The target was a DUF2218 domain-containing protein from Microvirga.

Target sequence: MAALRSEASVGTLVPDRYLAQLCQHLSREVTATYSGREGRAEFGFGQCKLQTGRRALMLVVEAEDENSLARVQHIVSSYLKRSMWREKPTINWIRKSD

Starting antibody Fv, with heavy (HC) and light (LC) chains each numbered sequentially: VH: EVQLLESGGGLVQPGGSLRLSCAASGFTIRSSEMSWVRQAPGKGLEWVSSIMIRFRLIYYADSVKGRFTISRDNSKNTLYLQMNSLRAEDTAVYYCARMVVNRFGTPDADDVWGQGTTVTVSS VL: QAVLTQPASLSASPGASASLTCTLRSGISVVNRSVYWYQQKPGSPPQYLLRYNSDSVKQQGSGVPSRFSGSKDASANAGILLISGLQSEDEADYYCMIGHGSGGVFGGGTKLTVL

Predicted complex (target, then binder):
């Protein structure tokens, strides 16, 4: 399946906590699971994969068209900003080519 | 059966207000992205507003920002459009819709549209 | 400046094919962008027909005959609705639409006449 992809790396000292919170919050609306240092959410029109680094939460979003990709990015960003409100993160999505 | 029914249209003077209602049956609007689309007499379709409350996603067309407010009442399964400071150019049939393009979490469902309610803004 | 441009009218004979175009303005590429198509008959709300991004990423609306199909002309930056085997009931207004933020934007519509 051809997919458009964007990535973001969001700095934090507690990436494991935010990965779990994001997946827990999203699971109320979509299929979302996490285990250890990885997480995944399925939106139907796209998906988000999450992975913790040493001091970062790493995000990969994928979708089949431009509008769907933008919507996944917006939803994930909105949840992260609310969860990380004290840190006031700037989330910069970088488009990736295959 | 999945249905949407708009009401609340009518004749109003410029500067006046109206509140449109859209009653939904056969599905829950709380979990859906809902939209208002209008069509002026003899003209094309114009997207007015959309709401997905759970993710705080609200969209307004530039032509209505600051004047129109989309909302819902989950206990009545009803979508609203509060229209203030109405202008002649707001004269249109207003449709309530659950559209495929904005579907979240249900990728295989079809569009659902109401029959529309007519708003006429005239002196 | 219009985001989507459609010809105002098109005529075709019963049994023939009609090709309806939807051109995106400069700065918005049709590549990797789903184009949605709607049919509207007088006095009725619009009805969703289909969306097309590519042959592997497309969706036909429920109950929409297979003689309705989507395609693209990337060199013209356009989406295309093809209606084959035209029937008198296909006489209607046709709108293209693309997603735009949390909402969408419609083209101006094409009135298809079947003569």
């Amino acid at each position: 399946m051809a997919a458009l992809r964007s990535e973001a790396s969001v700095g934090t000292l507690v990436p494991d906590r935010y990965l779990a919170q994001l997946c827990q919050h999203l699971s109320r609306e979509v299929t979302a699971t996490y285990s250890g240092r990885e997480g995944r959410a399925e939106f139907g029109f796209g998906q988000c994969k999450l992975q913790t680094g040493r001091r970062a939460l790493m995000l990969v979003v994928e979708a089949e068209d431009e509008n769907s990709l933008a919507r996944v990015q917006h939803i994930v960003s909105s949840y992260l900003k609310r969860s990380m409100w004290r840190e006031k993160p700037t989330i910069n999505w970088i488009r990736k080519s295959d | 059966e999945v249905q949407l029914l708009e009401s609340g249209g009518g004749l109003v003077q410029p500067g006046g207000s109206l509140r449109l209602s859209c009653a939904a049956s056969g599905f829950t609007i709380r979990s859906s992205e809902m939209s208002w689309v209008r069509q002026a007499p003899g003209k094309g379709l114009e997207w007015v507003s959309s709401i997905m409350i759970r993710f705080r996603l609200i969209y307004y067309a530039d032509s209505v920002k600051g004047r129109f407010t989309i909302s819902r009442d989950n206990s009545k399964n009803t979508l609203y459009l509060q229209m203030n400071s109405l202008r002649a150019e707001d004269t249109a049939v207003y449709y309530c819709a659950r559209m495929v393009v904005n579907r979240f979490g249900t990728p295989d469902a079809d569009d659902v549209w109401g029959q529309g309610t007519t708003v006429t803004v005239s002196s | 400046q219009a985001v989507l441009t459609q010809p105002a009218s098109l005529s075709a004979s019963p049994g023939a094919s009609a090709s309806l175009t939807c051109t995106l303005r400069s700065g918005i590429s049709v590549v990797n962008r789903s184009v949605y198509w709607y049919q509207q008959k007088p006095g009725s709300p619009p009805q969703y027909l289909l969306r097309y991004n590519s042959d592997s990423v497309k969706q036909q609306g429920s109950g929409v005959p297979s003689r309705f199909s989507g395609s693209k002309d990337a060199s013209a930056n356009a989406g295309i609705l093809l209606i084959s085997g035209l029937q008198s009931e296909d006489e209607a207004d046709y709108y293209c639409m693309i997603g735009h933020g949390s909402g969408g934007v419609f083209g101006g519509g094409t009135k298809l006449t079947v003569l």

All structures and outcomes described here were computed predictions, and none was verified by measurement.

## Mutant 1

Owing to LC N53D, G99N and G101A, the predicted complex weakened greatly relative to the starting design, which remained the baseline. In CDR-L2, N53 had hydrogen-bonded to the backbone of target E64, while both CDR-L3 glycines had grazed target N67. No reliable pose emerged, but aspartate may have been repelled by the acidic E64.

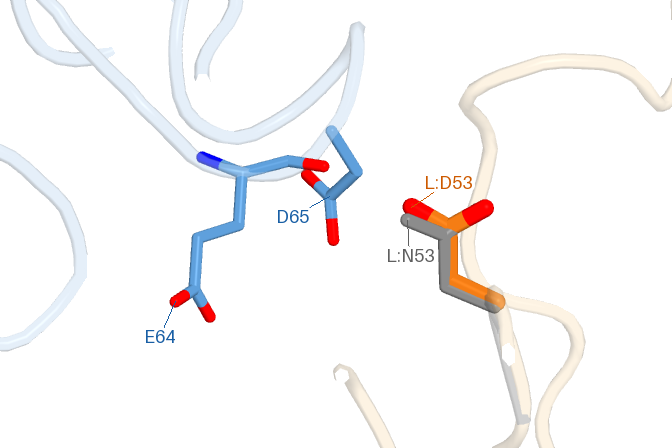
LC N53D overlaid on the earlier pose near target E64 and D65, with the old side chain gray, the new one orange and target residues blue. Each close-up shows one of several predicted models, with close polar atoms joined by dashes; some don't hold up in repeat predictions, and the text doesn't count them.

## Mutant 2

With LC V57I and G101N, the antibody was predicted to associate about as readily as the baseline, which was kept. Isoleucine in CDR-L2 preserved the valine's aliphatic packing against target E64. LC 101 lost its marginal contacts, and HC R30 gained a salt bridge to target E29.

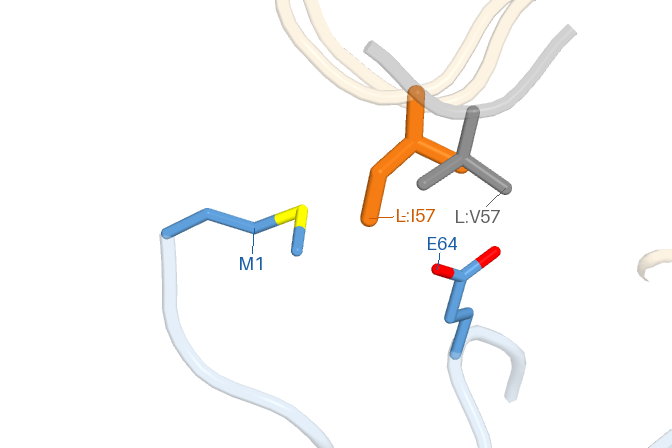
LC V57I beside target M1 and E64.

## Mutant 3

The HC L57H and LC N32Y mutant was modelled as binding far more weakly than the baseline. L57 (CDR-H2) had rested against target H74, while N32 (CDR-L1) had packed against target L4 and paired with the E66 backbone. Added polarity at the first site or bulk at the second could explain why no dependable pose remained.

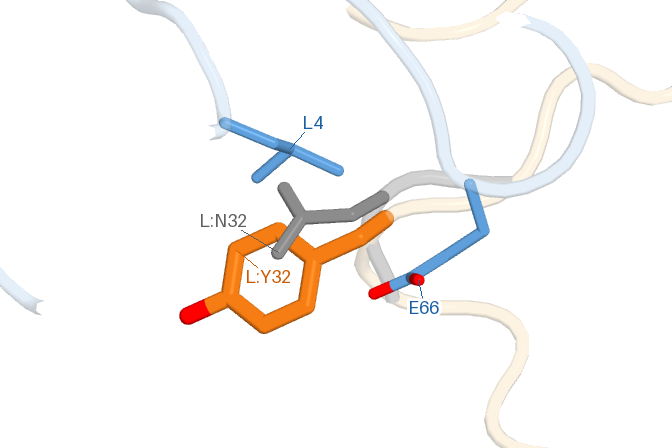
LC N32Y overlaid on the earlier pose, with target L4 and E66.

## Mutant 4

Once HC F55L, HC P107G and LC N53Y were introduced, the predicted interaction weakened sharply, and the antibody could not be placed with confidence. F55 (CDR-H2) had contacted target E29 and I75, whereas P107 (CDR-H3) had made no steady contact. A looser loop, or tyrosine crowding target E64, may have contributed.

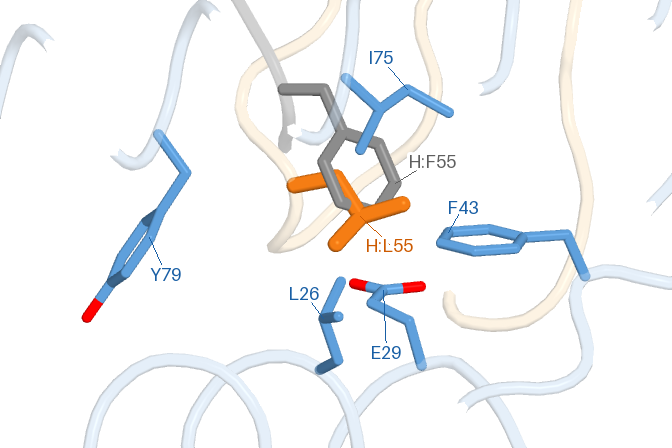
HC F55L among target L26, E29, F43, I75 and Y79.

## Mutant 5

Against the target, the HC L57F and F104R mutant was predicted to perform better, and it became the baseline. As the pose shifted, HC 57 moved from target H74 to I75, a nonpolar partner suited to phenylalanine, which HC F55 released. In CDR-H3, position 104 exchanged packing against target F43, F45 and I75 for a backbone hydrogen bond to G44. HC I53 also reached target E29. Neither substitution could be credited alone.

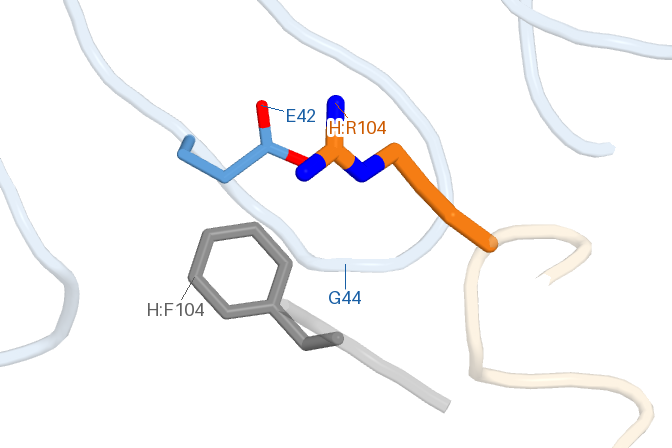
HC F104R near target E42 and G44, with the old binder overlaid on the new pose.

## Mutant 6

With HC I53V, LC S34R and LC R51Q, the predicted complex stayed about as stable, and the baseline stood. The shorter valine in CDR-H2 lost contact with target E29 and V30. Framework R51 gave up its salt bridge to target E64, but in the shifted pose R34 (CDR-L1) bridged both E64 and D65, suggesting that one positive charge compensated for the other.

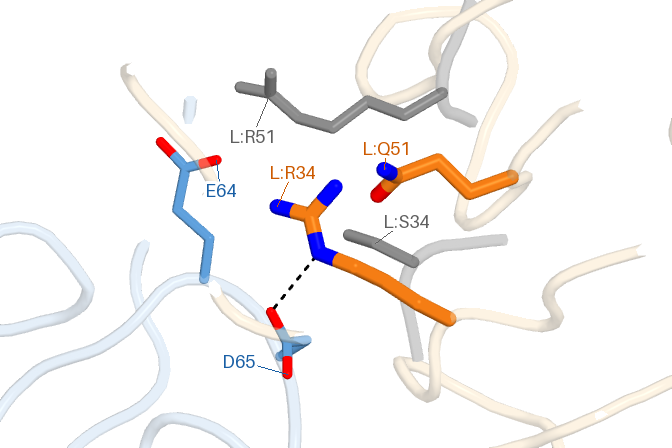
LC S34R and R51Q beside target E64 and D65.

## Mutant 7

The antibody carrying HC R56P, LC V31M and LC G99H was expected to associate far less readily than the baseline. R56 (CDR-H2) had lain against target R82, while V31 (CDR-L1) and G99 had skimmed target E66 and N67, respectively. Without a trustworthy pose, backbone distortion by proline and crowding by the larger LC residues remained conjectures.

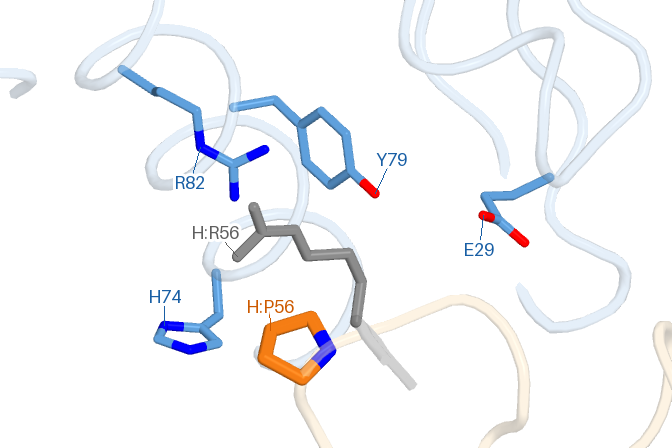
HC R56P with target E29, H74, Y79 and R82.

## Mutant 8

Compared with the baseline, the HC R56Y and LC G103Q mutant had much weaker predicted binding. Tyrosine replaced a like-charge pairing with a hydrogen bond to target R82 and packed against Y79 and R82, while LC 103 (CDR-L3) lost only a faint contact with target N67. These seemingly favorable contacts did not explain the result.

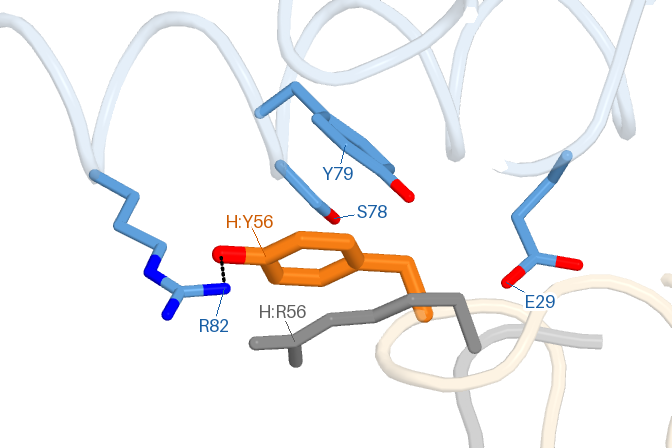
HC R56Y with target E29, S78, Y79 and R82.

## Mutant 9

Once HC E33Q and LC G101S were made, the computed interaction deteriorated severely, leaving no credible pose. E33 (CDR-H1) had formed a salt bridge with target R71, which neutral glutamine could not reproduce. Serine may also have disturbed the hydrogen bond between the G101 backbone and target N67.

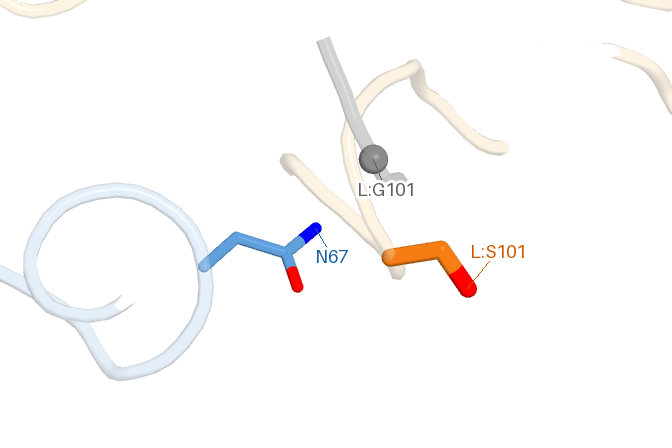
LC G101S beside target N67.

## Mutant 10

The HC R104F, LC V57N and LC G101S mutant performed far worse than the baseline in the model, and its placement was uncertain. The replaced residues had contacted target G44, E64 and N67, respectively. Since the starting design had accommodated F104, the LC substitutions or the changed surroundings of HC 104 were plausible causes.

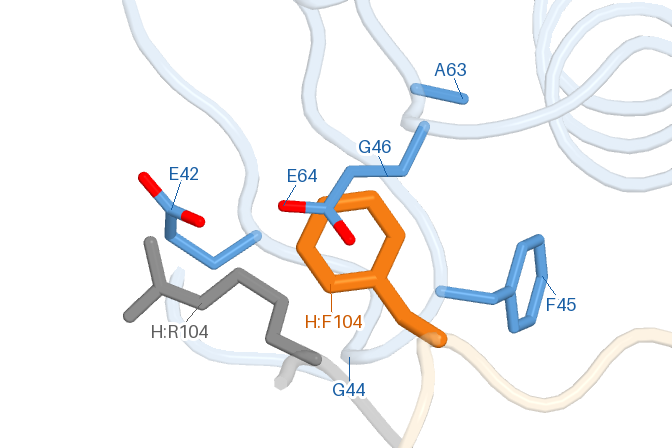
HC R104F near target E42, G44, F45 and E64.

## Mutant 11

Owing to HC R103S, HC R104F and LC S102G, the modelled complex weakened greatly and lacked a well-defined pose. R103 (CDR-H3) had only brushed target G44 and F45, as S102 (CDR-L3) had target R71. This second setback involving R104F suggested that the baseline now favored arginine there, although the reversion was never tested alone.

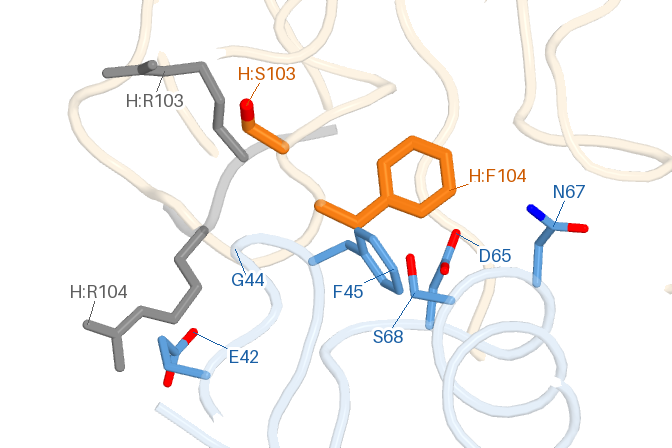
HC R103S and R104F overlaid on the earlier pose, near target E42, G44, F45 and D65.

## Mutant 12

With HC R103K, LC Y36F and LC R51S, the antibody was predicted to associate less readily than the baseline. HC 103 and LC 36 (CDR-L1) remained peripheral in a shifted pose, and HC F57 left target I75. The R51 salt bridge to target E64 disappeared without the replacement seen in mutant 6, which may account for the decline.

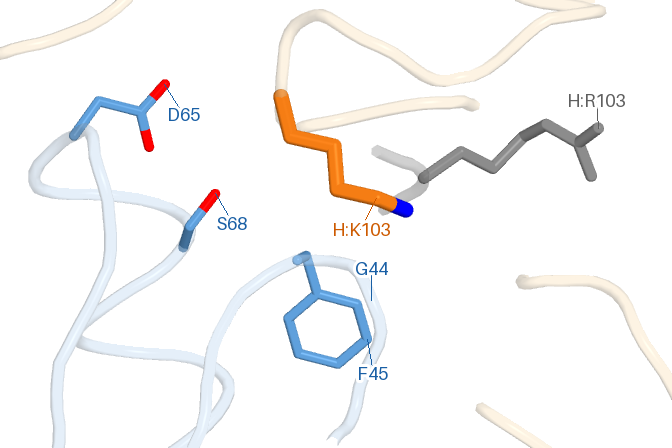
HC R103K near target G44, F45, D65 and S68, with the old binder overlaid on the new pose.

## Mutant 13

The HC E33D, F57R and R103P mutant was computed to bind far more weakly than the baseline. No convincing pose was found, but each substitution carried a risk. Aspartate might fall short of target R71, arginine put charge where phenylalanine had met target I75, and proline constrained CDR-H3.

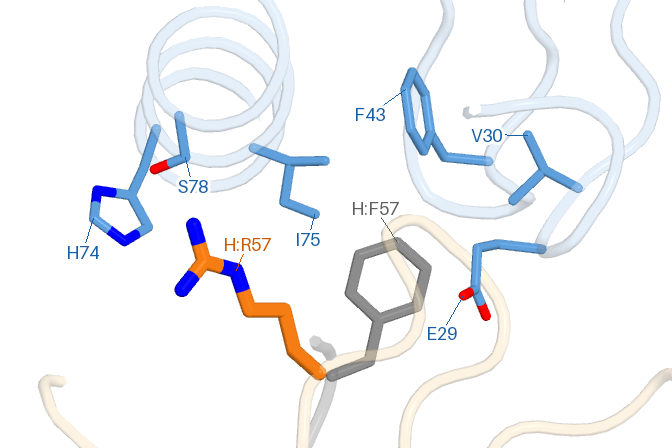
HC F57R overlaid on the earlier pose, near target V30, F43, H74 and I75.

## Mutant 14

After HC F57I and LC S102N were introduced, the predicted interaction persisted essentially unaltered, and the baseline was retained. Isoleucine still packed against target I75, and asparagine, like serine, scarcely reached target R71. HC F55 gained contacts with target V30, F43 and I75. Nonpolar character thus appeared more important than aromaticity at HC 57.

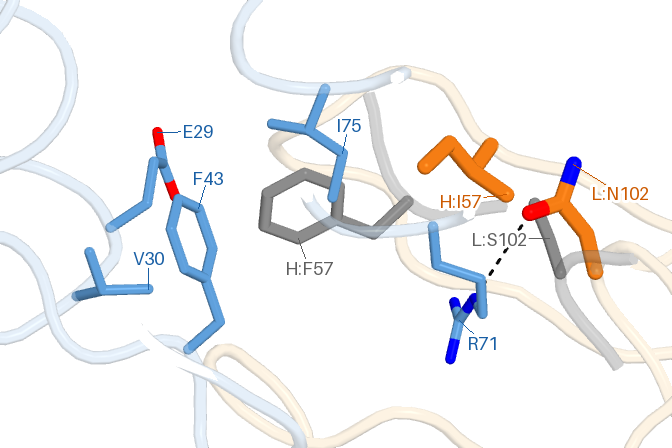
HC F57I and LC S102N with target E29, V30, F43, R71 and I75.

## Mutant 15

Against the target, the HC N102P, LC H100Y and LC S102L mutant was predicted to perform far better, and it became the baseline. Where serine had hardly touched, leucine packed against target A70, R71 and H74, probably burying more of that helix. HC 102 (CDR-H3) lost its hydrogen bond to R71, and LC 100 (CDR-L3) stayed marginal at target N67.

The pose shifted, with HC R30 bridging to target E29 and HC F55 reaching target V30 and F43, although HC F57 left target I75. The leucine offered the clearest explanation, but its contribution was not isolated.

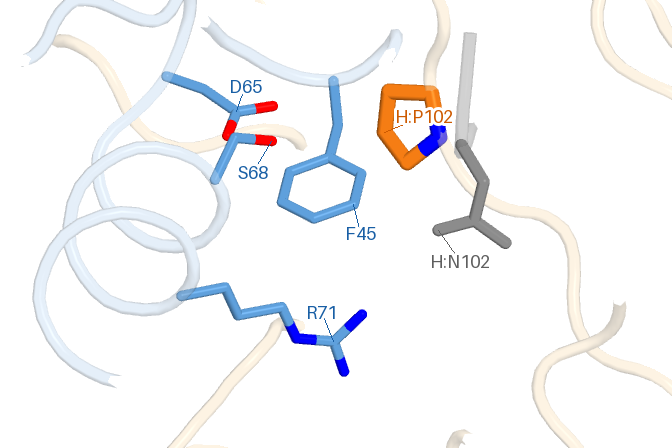
HC N102P with target F45, D65, S68 and R71.

## Mutant 16

With HC F55L and LC N32H, the modelled complex remained about as stable, so neither was adopted. HC 55 traded target V30, F43, F45 and I75 for E29, while HC M52 and F57 took up packing against I75, perhaps in compensation. Histidine preserved the asparagine's contacts with target L4 and E66, including the backbone hydrogen bond.

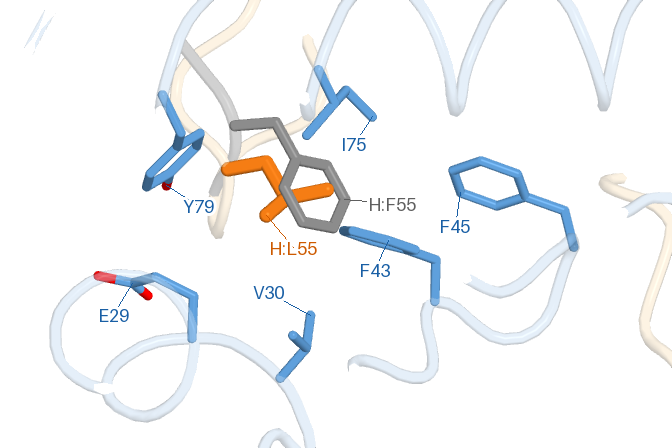
HC F55L among target E29, V30, F43, F45, I75 and Y79.

## Mutant 17

The HC R56G and R103G mutant was expected to associate about as readily as the baseline, which was kept. G56 removed the like-charge approach to target R82, and G103 remained at the fringe of target G44. Amid small contact changes elsewhere, neither arginine side chain appeared essential.

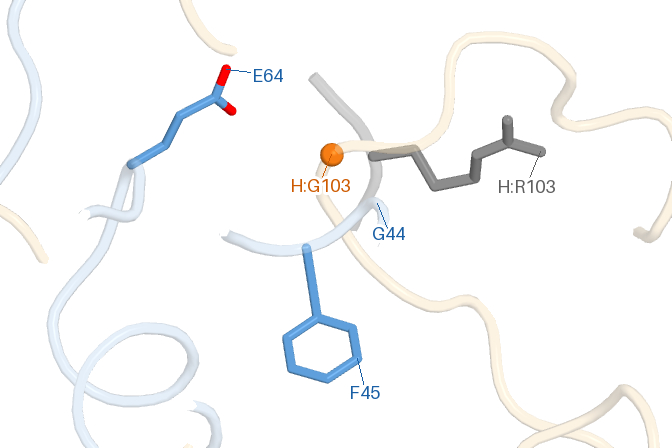
HC R103G beside target G44, F45 and E64.

## Mutant 18

Relative to the baseline, the HC R103L and LC G99A mutant had far weaker predicted binding. Both positions went from glancing contact to packing, leucine against target G44 and F45 and alanine against target N67. However, LC N32 lost its backbone hydrogen bond to target E66, and HC R54 and R104 lost packing against target E29 and E64, respectively. The added packing may have displaced more useful contacts.

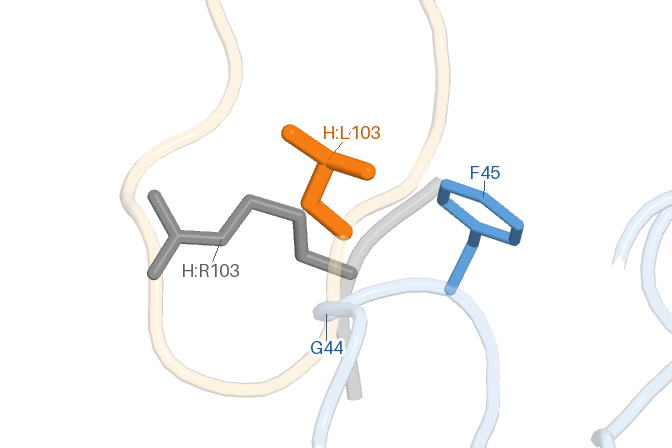
HC R103L beside target G44 and F45.

## What the predictions favored

The best design was mutant 15, which carried HC L57F, N102P and F104R with LC H100Y and S102L, and was predicted to bind far better than the starting antibody.

Final sequence: VH: EVQLLESGGGLVQPGGSLRLSCAASGFTIRSSEMSWVRQAPGKGLEWVSSIMIRFRFIYYADSVKGRFTISRDNSKNTLYLQMNSLRAEDTAVYYCARMVVPRRGTPDADDVWGQGTTVTVSS VL: QAVLTQPASLSASPGASASLTCTLRSGISVVNRSVYWYQQKPGSPPQYLLRYNSDSVKQQGSGVPSRFSGSKDASANAGILLISGLQSEDEADYYCMIGYGLGGVFGGGTKLTVL

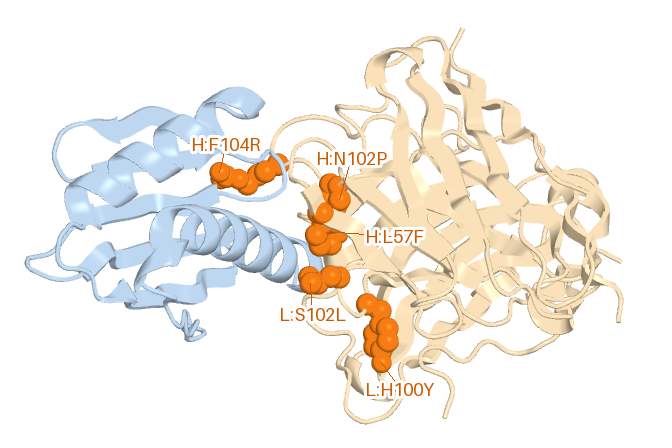
The final complex, with the target pale blue, the binder pale orange and side chains that differ from the start as orange spheres.

The predictions favored nonpolar packing supported by complementary charges. HC F55 and V101 covered the target patch formed by V30, F43, F45 and I75, while a hydrophobic HC 57 and leucine at LC 102 lay against the helix bearing target H74. Salt bridges joined HC E33 to target R71, HC R30 and R54 to target E29, and HC R104 to target E42. Along the target's acidic E64–E66 stretch, polar LC N32, S34 and N53 supplied hydrogen bonds, and an aliphatic LC 57 supplied packing.

Because substitutions always came in combination, the cautions were tentative. The predictions disfavored replacing HC E33 or LC N53, reverting HC R104, placing histidine or arginine at HC 57, and removing positive charge near target E64 without compensation. They also favored keeping glycine at LC 99 beside target N67, since every mutant with a larger residue there fared far worse, even when it added packing.